The target is a nuclear transport factor 2 family protein from Corallococcus, possibly a single domain of it. The site combines part of a helix, largely hydrophobic strands and the surrounding loops.

Target sequence: MDIVMASASQNSLARPTIRRYHWQHQRWKHPRGAGMSTLSAEGVTPSLAHQIQALTDRQALTELVGRLDLLLDEKRFDDLRSVYTEDVVADFPMSVGRVQGVDVLAGFARQRMTKFWRTQHSSTNILIELEGDRATVLANRFSIHVHQEGRPQSHLDAGIAHRFQAVRTPQGWRFSRIEAEVLWTSGEPGSH

Starting design, a 63-residue helical minibinder: NDDDEEDKKMMKLLTRKFKAIIRAQGEDEPSPEELNSFILFLQYMFSVEEEEILELVKEIFAE

Folding the sequences together gives this model.
Amino acid sequence: MDIVMASASQNSLARPTIRRYHWQHQRWKHPRGAGMSTLSAEGVTPSLAHQIQALTDRQALTELVGRLDLLLDEKRFDDLRSVYTEDVVADFPMSVGRVQGVDVLAGFARQRMTKFWRTQHSSTNILIELEGDRATVLANRFSIHVHQEGRPQSHLDAGIAHRFQAVRTPQGWRFSRIEAEVLWTSGEPGSH
Amino acid sequence: NDDDEEDKKMMKLLTRKFKAIIRAQGEDEPSPEELNSFILFLQYMFSVEEEEILELVKEIFAE
């Protein structure tokens, strides 16, 4: 019985590019008290006007997350001031990537995002803890970055966990702080 | 090619910041968890291979 052994160079078989998870940050903490009860221990409910304001605020905050993602995909970096406060702080694990100021953050976004032909940022699993004129917003972002026109099979993907702090301003809700952790990346590094 | 050179300078700067944070904790080297988090961050920001990042980390920590 002749057995033909298939031979392949182990060096030509790339390891999957799925990155290791940082499991400590995958455990999202549920916001306490947000939307959990319409009644106090004394049986008092918020007025109808307060209830409508809360619903309107939650819708505005949800749209703010979507607007950020849209601005990045449309490469409208000068418009990031419509979603961020002037003194916004963006922070990454270990603070090695801490950025302060909307113009600085827009500059980083411009430099990074113009390397891709197209991107798609999608945020889901949005949870909001609303506290008057302030809110905490959690979101999971799934993003796809296509390097070159006509080659959609060549892309880099990422999963990102976001924690936003938001404040109500005279011009509407704005994010004042963004904490982001990259949970994984997959796909091809860019070619230049 | 100026974008590549700017990216390399920024990656070196960030890697030196990472080293400084690790050394301020009294450690000579990052933990596996700290290294993994830093690798993911640089991959996301600069779209580079893990091996390039590991070579850079090795170079900077040896300074």

Structures and outcomes alike are computed, not measured, with each effect resting on a model's assessment of the interface. The starting design is the first lead, and residues numbered above 63 are always the target's.

## Design 1

In this binder, mutating leucine 40 to phenylalanine, phenylalanine 41 to valine, tyrosine 44 to glutamate and valine 48 to tyrosine is predicted to reduce binding sharply. No reliable pose emerges. Originally, Leu40 and Phe41 rest on the target's Trp184 and Phe92 respectively, and Tyr44 on Ile160 and Val182. Trading rings for a small or charged side chain plausibly disrupts this hydrophobic packing.

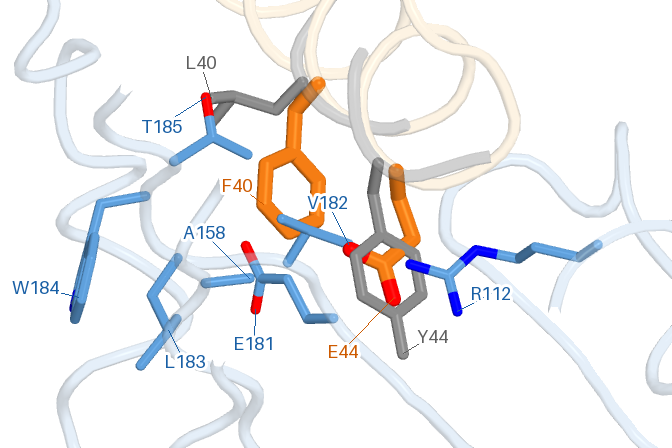
Tyrosine 44 to glutamate and leucine 40 to phenylalanine, overlaid on the earlier pose near Arg112, Val182 and Trp184, with old side chains gray, new ones orange and target residues blue. Each close-up shows one of several predicted models, with close polar atoms joined by dashes; the text follows the consensus of the predictions, so the two can differ.

## Design 2

With aspartate 4 to tyrosine, glutamate 6 to aspartate, asparagine 36 to tyrosine and leucine 40 to valine, the modelled grip is about as tight as before. The shorter Val40 keeps the target's Val182 and Trp184 but loses its Arg19 and Thr185. Tyr4 meets His192 as aspartate does, while Asp6 and Tyr36 contribute little. The current lead stays.

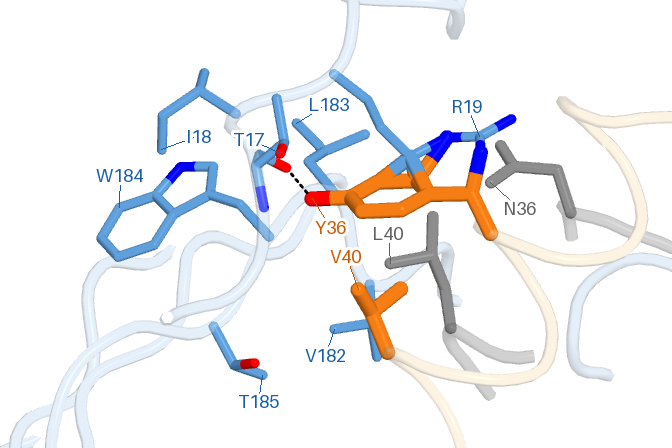
Leucine 40 to valine and asparagine 36 to tyrosine, near the target's Val182, Leu183 and Trp184.

## Design 3

This design combines glutamate 33 to lysine, phenylalanine 41 to tyrosine, glutamine 43 to isoleucine and tyrosine 44 to tryptophan, and is predicted to bind more tightly than the current lead. Ile43 exchanges a hydrogen bond to the target's Thr185 for packing against Thr185 and Leu156. Trp44 keeps the backbone hydrogen bond to Arg112, leaves Ala158 and reaches Phe92. Tyr41 retains the old contacts, and Lys33 makes no lasting ones. Broader hydrophobic coverage may explain the gain, and all four mutations carry forward.

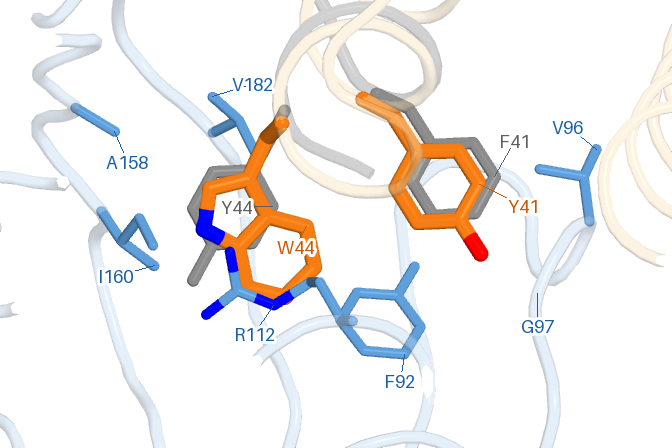
Tyrosine 44 to tryptophan and phenylalanine 41 to tyrosine, among the target's Phe92, Val96, Arg112 and Ile160.

## Design 4

Applied to the current lead, isoleucine 43 to asparagine with glutamate 49 to aspartate is predicted to be detrimental. Asn43 hydrogen-bonds to the target's Thr185 but no longer reaches Leu156, and the shorter Asp49 only grazes Pro189. The polar bond may be a poor substitute for hydrophobic packing.

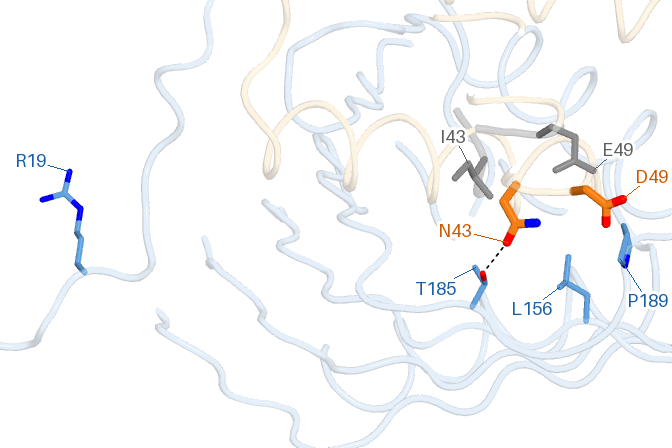
Isoleucine 43 to asparagine and glutamate 49 to aspartate, near the target's Leu156, Thr185 and Pro189.

## Design 5

In silico, tyrosine 41 to isoleucine, tryptophan 44 to tyrosine, valine 48 to phenylalanine and glutamate 50 to isoleucine together should lower affinity. Ile41 holds the target's Phe92 but loses Val96 and Gly97, suggesting that a branched chain covers this loop less well than a ring. Tyr44 keeps tryptophan's partners and adds Ala158, while positions 48 and 50 remain peripheral.

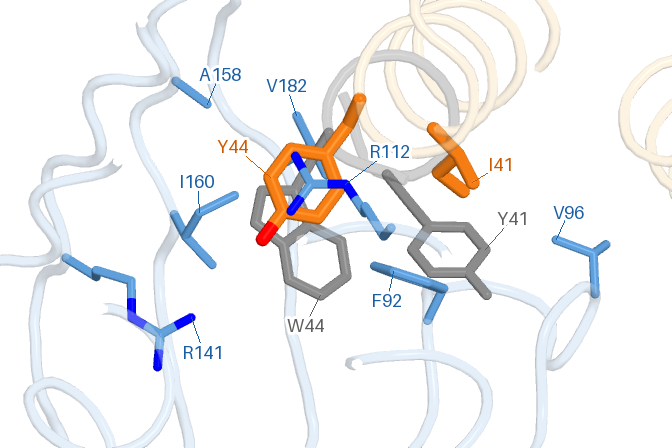
Tryptophan 44 to tyrosine and tyrosine 41 to isoleucine, beside the target's Phe92, Val96 and Arg112.

## Design 6

In this binder, isoleucine 22 to tyrosine with leucine 40 to tyrosine reduces predicted binding. Tyr22 turns a glancing contact with the target's Met94 into packing, and Tyr40 adds Leu183 to its neighbours on the strand. These gains do not explain the decline, though the bulkier rings might displace the binder.

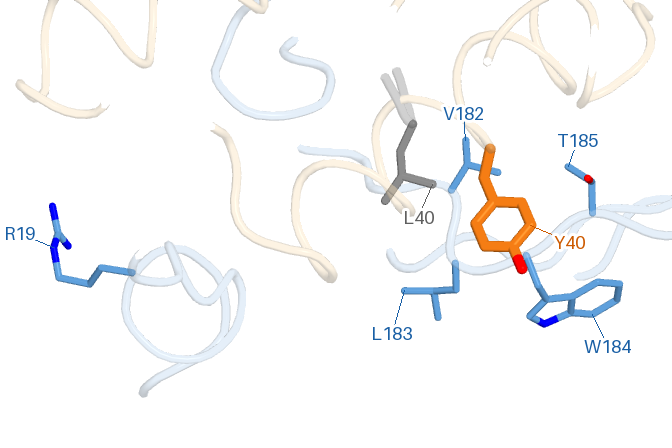
Leucine 40 to tyrosine, against the target's Val182, Leu183, Trp184 and Thr185.

## Design 7

The aspartate 4 to proline variant's computed grip is no tighter or looser than before. Pro4 lies against the target's His192, where the current lead's aspartate has no lasting contact, and the binder's Asp2 gains a salt bridge to Lys115. These contacts at the tip of the first helix apparently matter little.

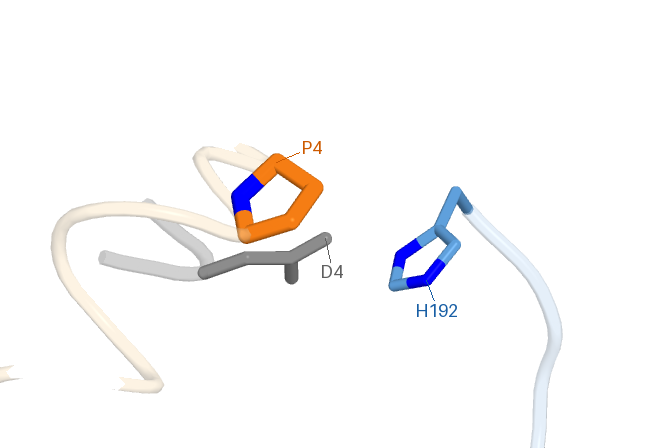
Aspartate 4 to proline, beside the target's His192.

## Design 8

Here the mutation is leucine 54 to glutamine, and the result is expected to bind about as tightly as the current lead. Neither side chain, on the binder's third helix, steadily touches the target, which probably explains the tolerance.

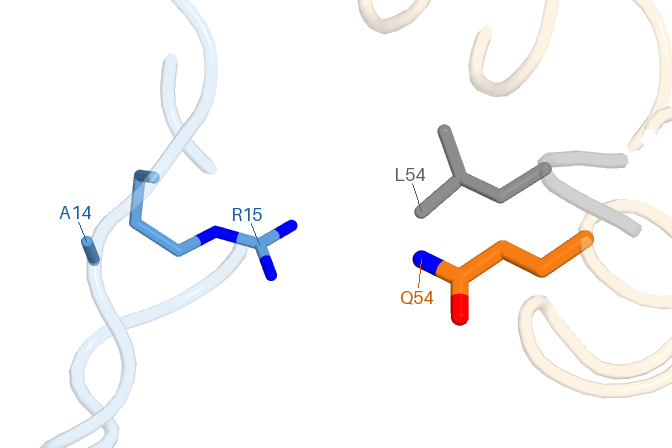
Leucine 54 to glutamine, with the target's Ala14 and Arg15.

## Design 9

Isoleucine 39 to glutamine with tryptophan 44 to tyrosine is predicted to be neutral for binding. Position 39 stays off the interface. Tyr44 gives up the target's Phe92, picks up His145 and Ala158, and preserves the backbone bond to Arg112. Either ring seems to serve, so tryptophan alone may not account for the gain in design 3. The current lead keeps Trp44.

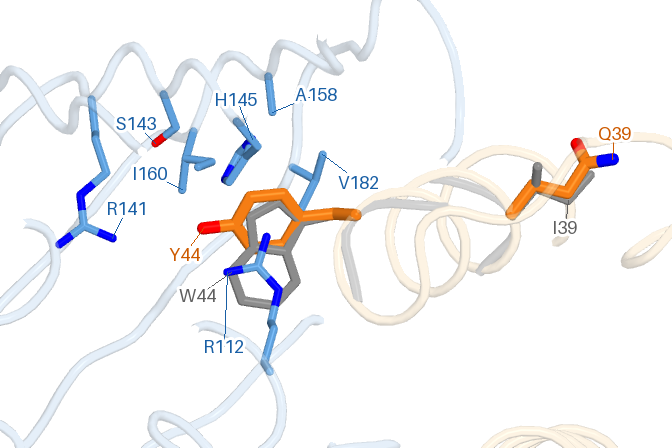
Tryptophan 44 to tyrosine and isoleucine 39 to glutamine, with the old binder overlaid on the new pose near Arg112, His145 and Ile160.

## Design 10

In silico, glutamate 6 to phenylalanine, phenylalanine 38 to alanine, tyrosine 41 to phenylalanine and isoleucine 43 to glutamate should lower affinity greatly. Ala38 loses the target's Val96, and Glu43 bonds to Thr185 but abandons Leu156. Phe41 keeps Phe92 and Val96, and Phe6 meets Gln111. As the pose shifts, the binder's Phe18 and Ile21 leave Met94. Hydrophobic losses on both sides of the site probably add up.

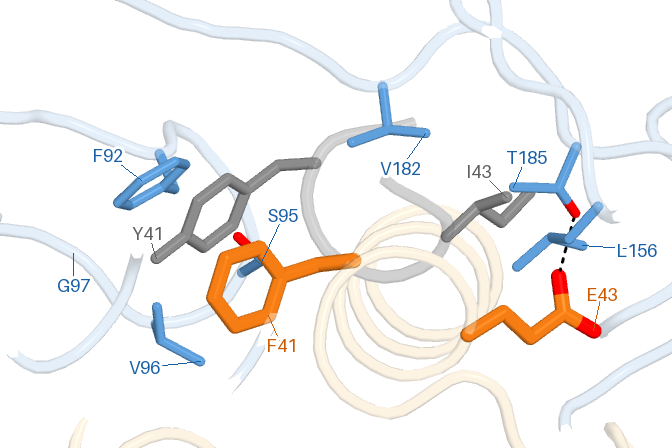
Tyrosine 41 to phenylalanine and isoleucine 43 to glutamate, near the target's Phe92, Val96, Leu156 and Thr185.

## Design 11

In this binder, isoleucine 22 to phenylalanine with leucine 35 to phenylalanine cuts predicted binding steeply. The model finds no dependable pose. In the current lead, Ile22 only brushes the target's Met94 and Leu35 has no stable target partner, so contacts offer no explanation. Larger rings might disturb the binder's own packing.

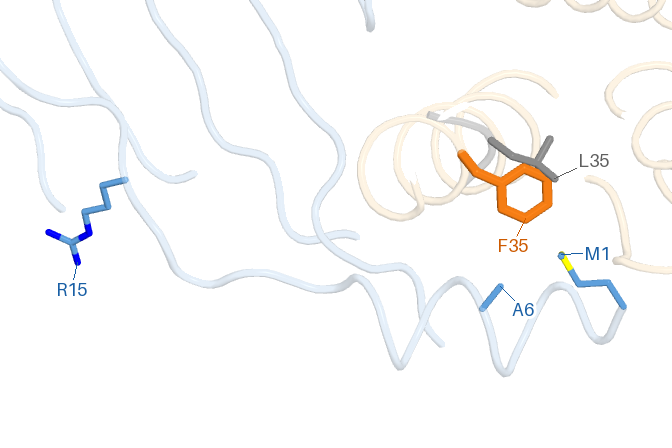
Leucine 35 to phenylalanine, with the target's Met1, Ala6 and Arg15.

## Design 12

With asparagine 36 to aspartate and tyrosine 41 to aspartate, the modelled grip is looser than before. Position 36 remains out of contact. Asp41 hydrogen-bonds to the target's Ser95 instead of covering Phe92, Val96 and Gly97, and the binder's Phe18 and Phe38 slip off Val96. A small charged group seems ill suited to this nonpolar patch.

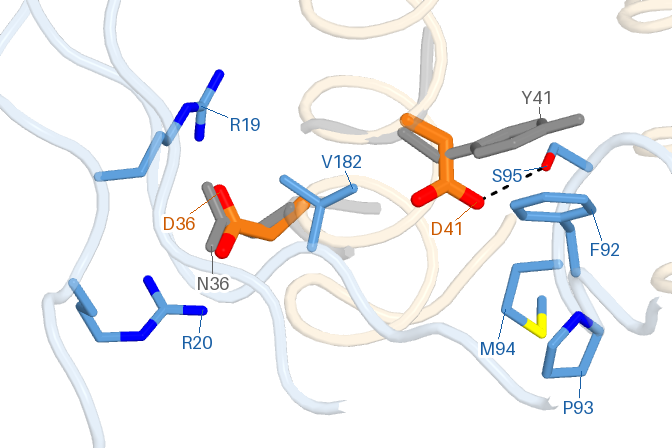
Tyrosine 41 to aspartate and asparagine 36 to aspartate, near the target's Phe92, Met94 and Ser95.

## Design 13

This design combines asparagine 36 to leucine, isoleucine 43 to arginine, phenylalanine 46 to tyrosine and glutamate 49 to aspartate, and is predicted to bind more loosely than the current lead. Arg43 hydrogen-bonds to the target's Thr185 and the Gly187 backbone but leaves Leu156. The other three barely engage the target, if at all. Again, polar bonds at position 43 appear not to replace isoleucine's packing.

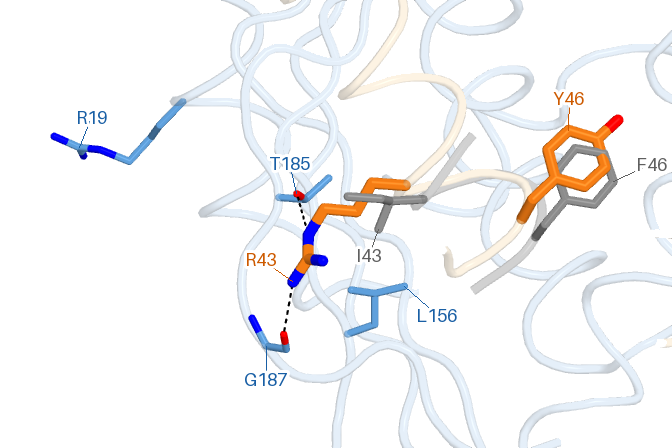
Isoleucine 43 to arginine and phenylalanine 46 to tyrosine, with the target's Leu156, Thr185 and Gly187.

## Design 14

Applied together, glutamate 6 to asparagine, asparagine 36 to tryptophan, tyrosine 41 to valine and glutamate 50 to leucine are predicted to be highly detrimental. Val41 loses the ring's contacts and merely skims the target's Ser95 and Val182, while the binder's Phe18 and Ile21 come away from Met94. The other mutated positions hardly meet the target, making position 41 the likeliest cause.

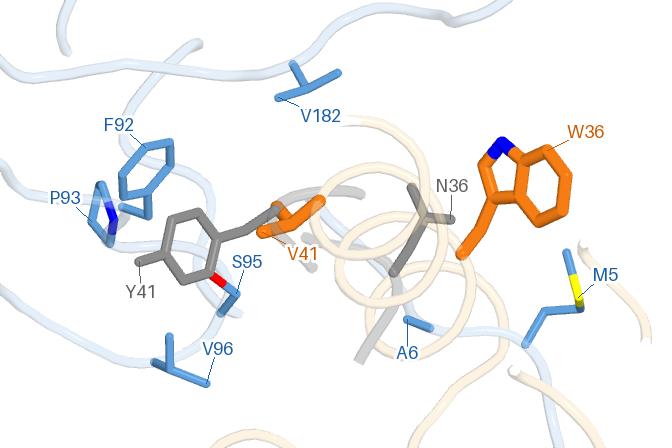
Tyrosine 41 to valine and asparagine 36 to tryptophan, with the target's Phe92, Ser95, Val96 and Val182.

## Design 15

In silico, methionine 10 to glutamine should raise affinity. On the binder's first helix, Met10 only grazes the target's Phe108, whereas Gln10 hydrogen-bonds to Gln111. An amide probably suits this polar neighbour better. This design becomes the current lead.

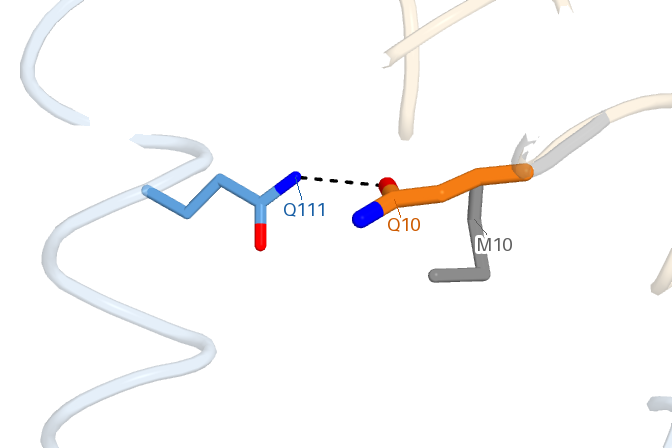
Methionine 10 to glutamine, with the old binder overlaid on the new pose beside the target's Gln111.

## Design 16

In this binder, tyrosine 41 to phenylalanine with glutamate 49 to serine boosts predicted binding. In the current lead, Tyr41 rests only on the target's Phe92, while Phe41 also covers Val96 and Gly97. Ser49 largely releases Pro189. Dropping the hydroxyl may let the ring settle better, though the two effects cannot be separated. Both mutations are kept.

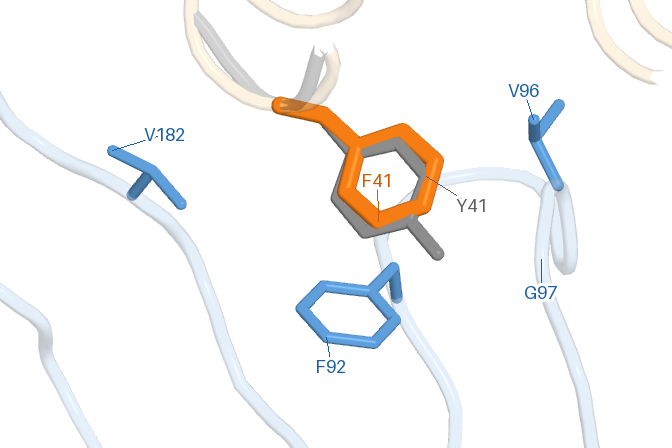
Tyrosine 41 to phenylalanine, with the old binder overlaid on the new pose near Phe92, Val96 and Gly97.

## What the target wants

Design 16 is the best overall, with a confidently modelled interface and far stronger predicted binding than the start. It carries Gln10, Lys33, Ile43, Trp44 and Ser49, with the original Phe41 restored.

Final sequence: NDDDEEDKKQMKLLTRKFKAIIRAQGEDEPSPKELNSFILFLIWMFSVSEEEILELVKEIFAE

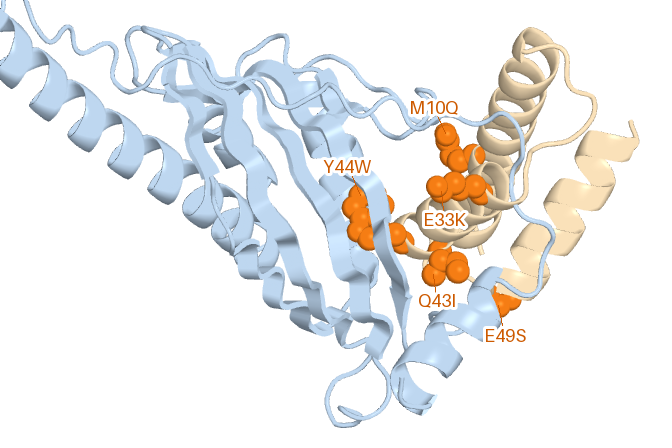
The final complex, with the target pale blue, the binder pale orange and side chains that differ from the start as orange spheres.

The predictions favor a hydrophobic face on the binder's second helix. Position 41 wants a ring, probably phenylalanine, over the target's Phe92, Val96 and Gly97. Position 44 takes tryptophan or tyrosine against Arg112, Ile160 and Val182. Isoleucine suits position 43 beside Leu156, and leucine or valine suits position 40 beside Trp184. The binder's Phe18, Ile21, Ile22 and Phe38 cover the loop bearing Met94 and Val96. On the polar side, the model favors glutamine at position 10 and retains Asp7, which pairs with Gln111 and Lys115.

The predictions argue against small or charged side chains at 41 and 44, polar ones at 43, alanine at 38 and aromatic rings at 22, 35 and 40, although each of these appears only alongside other mutations.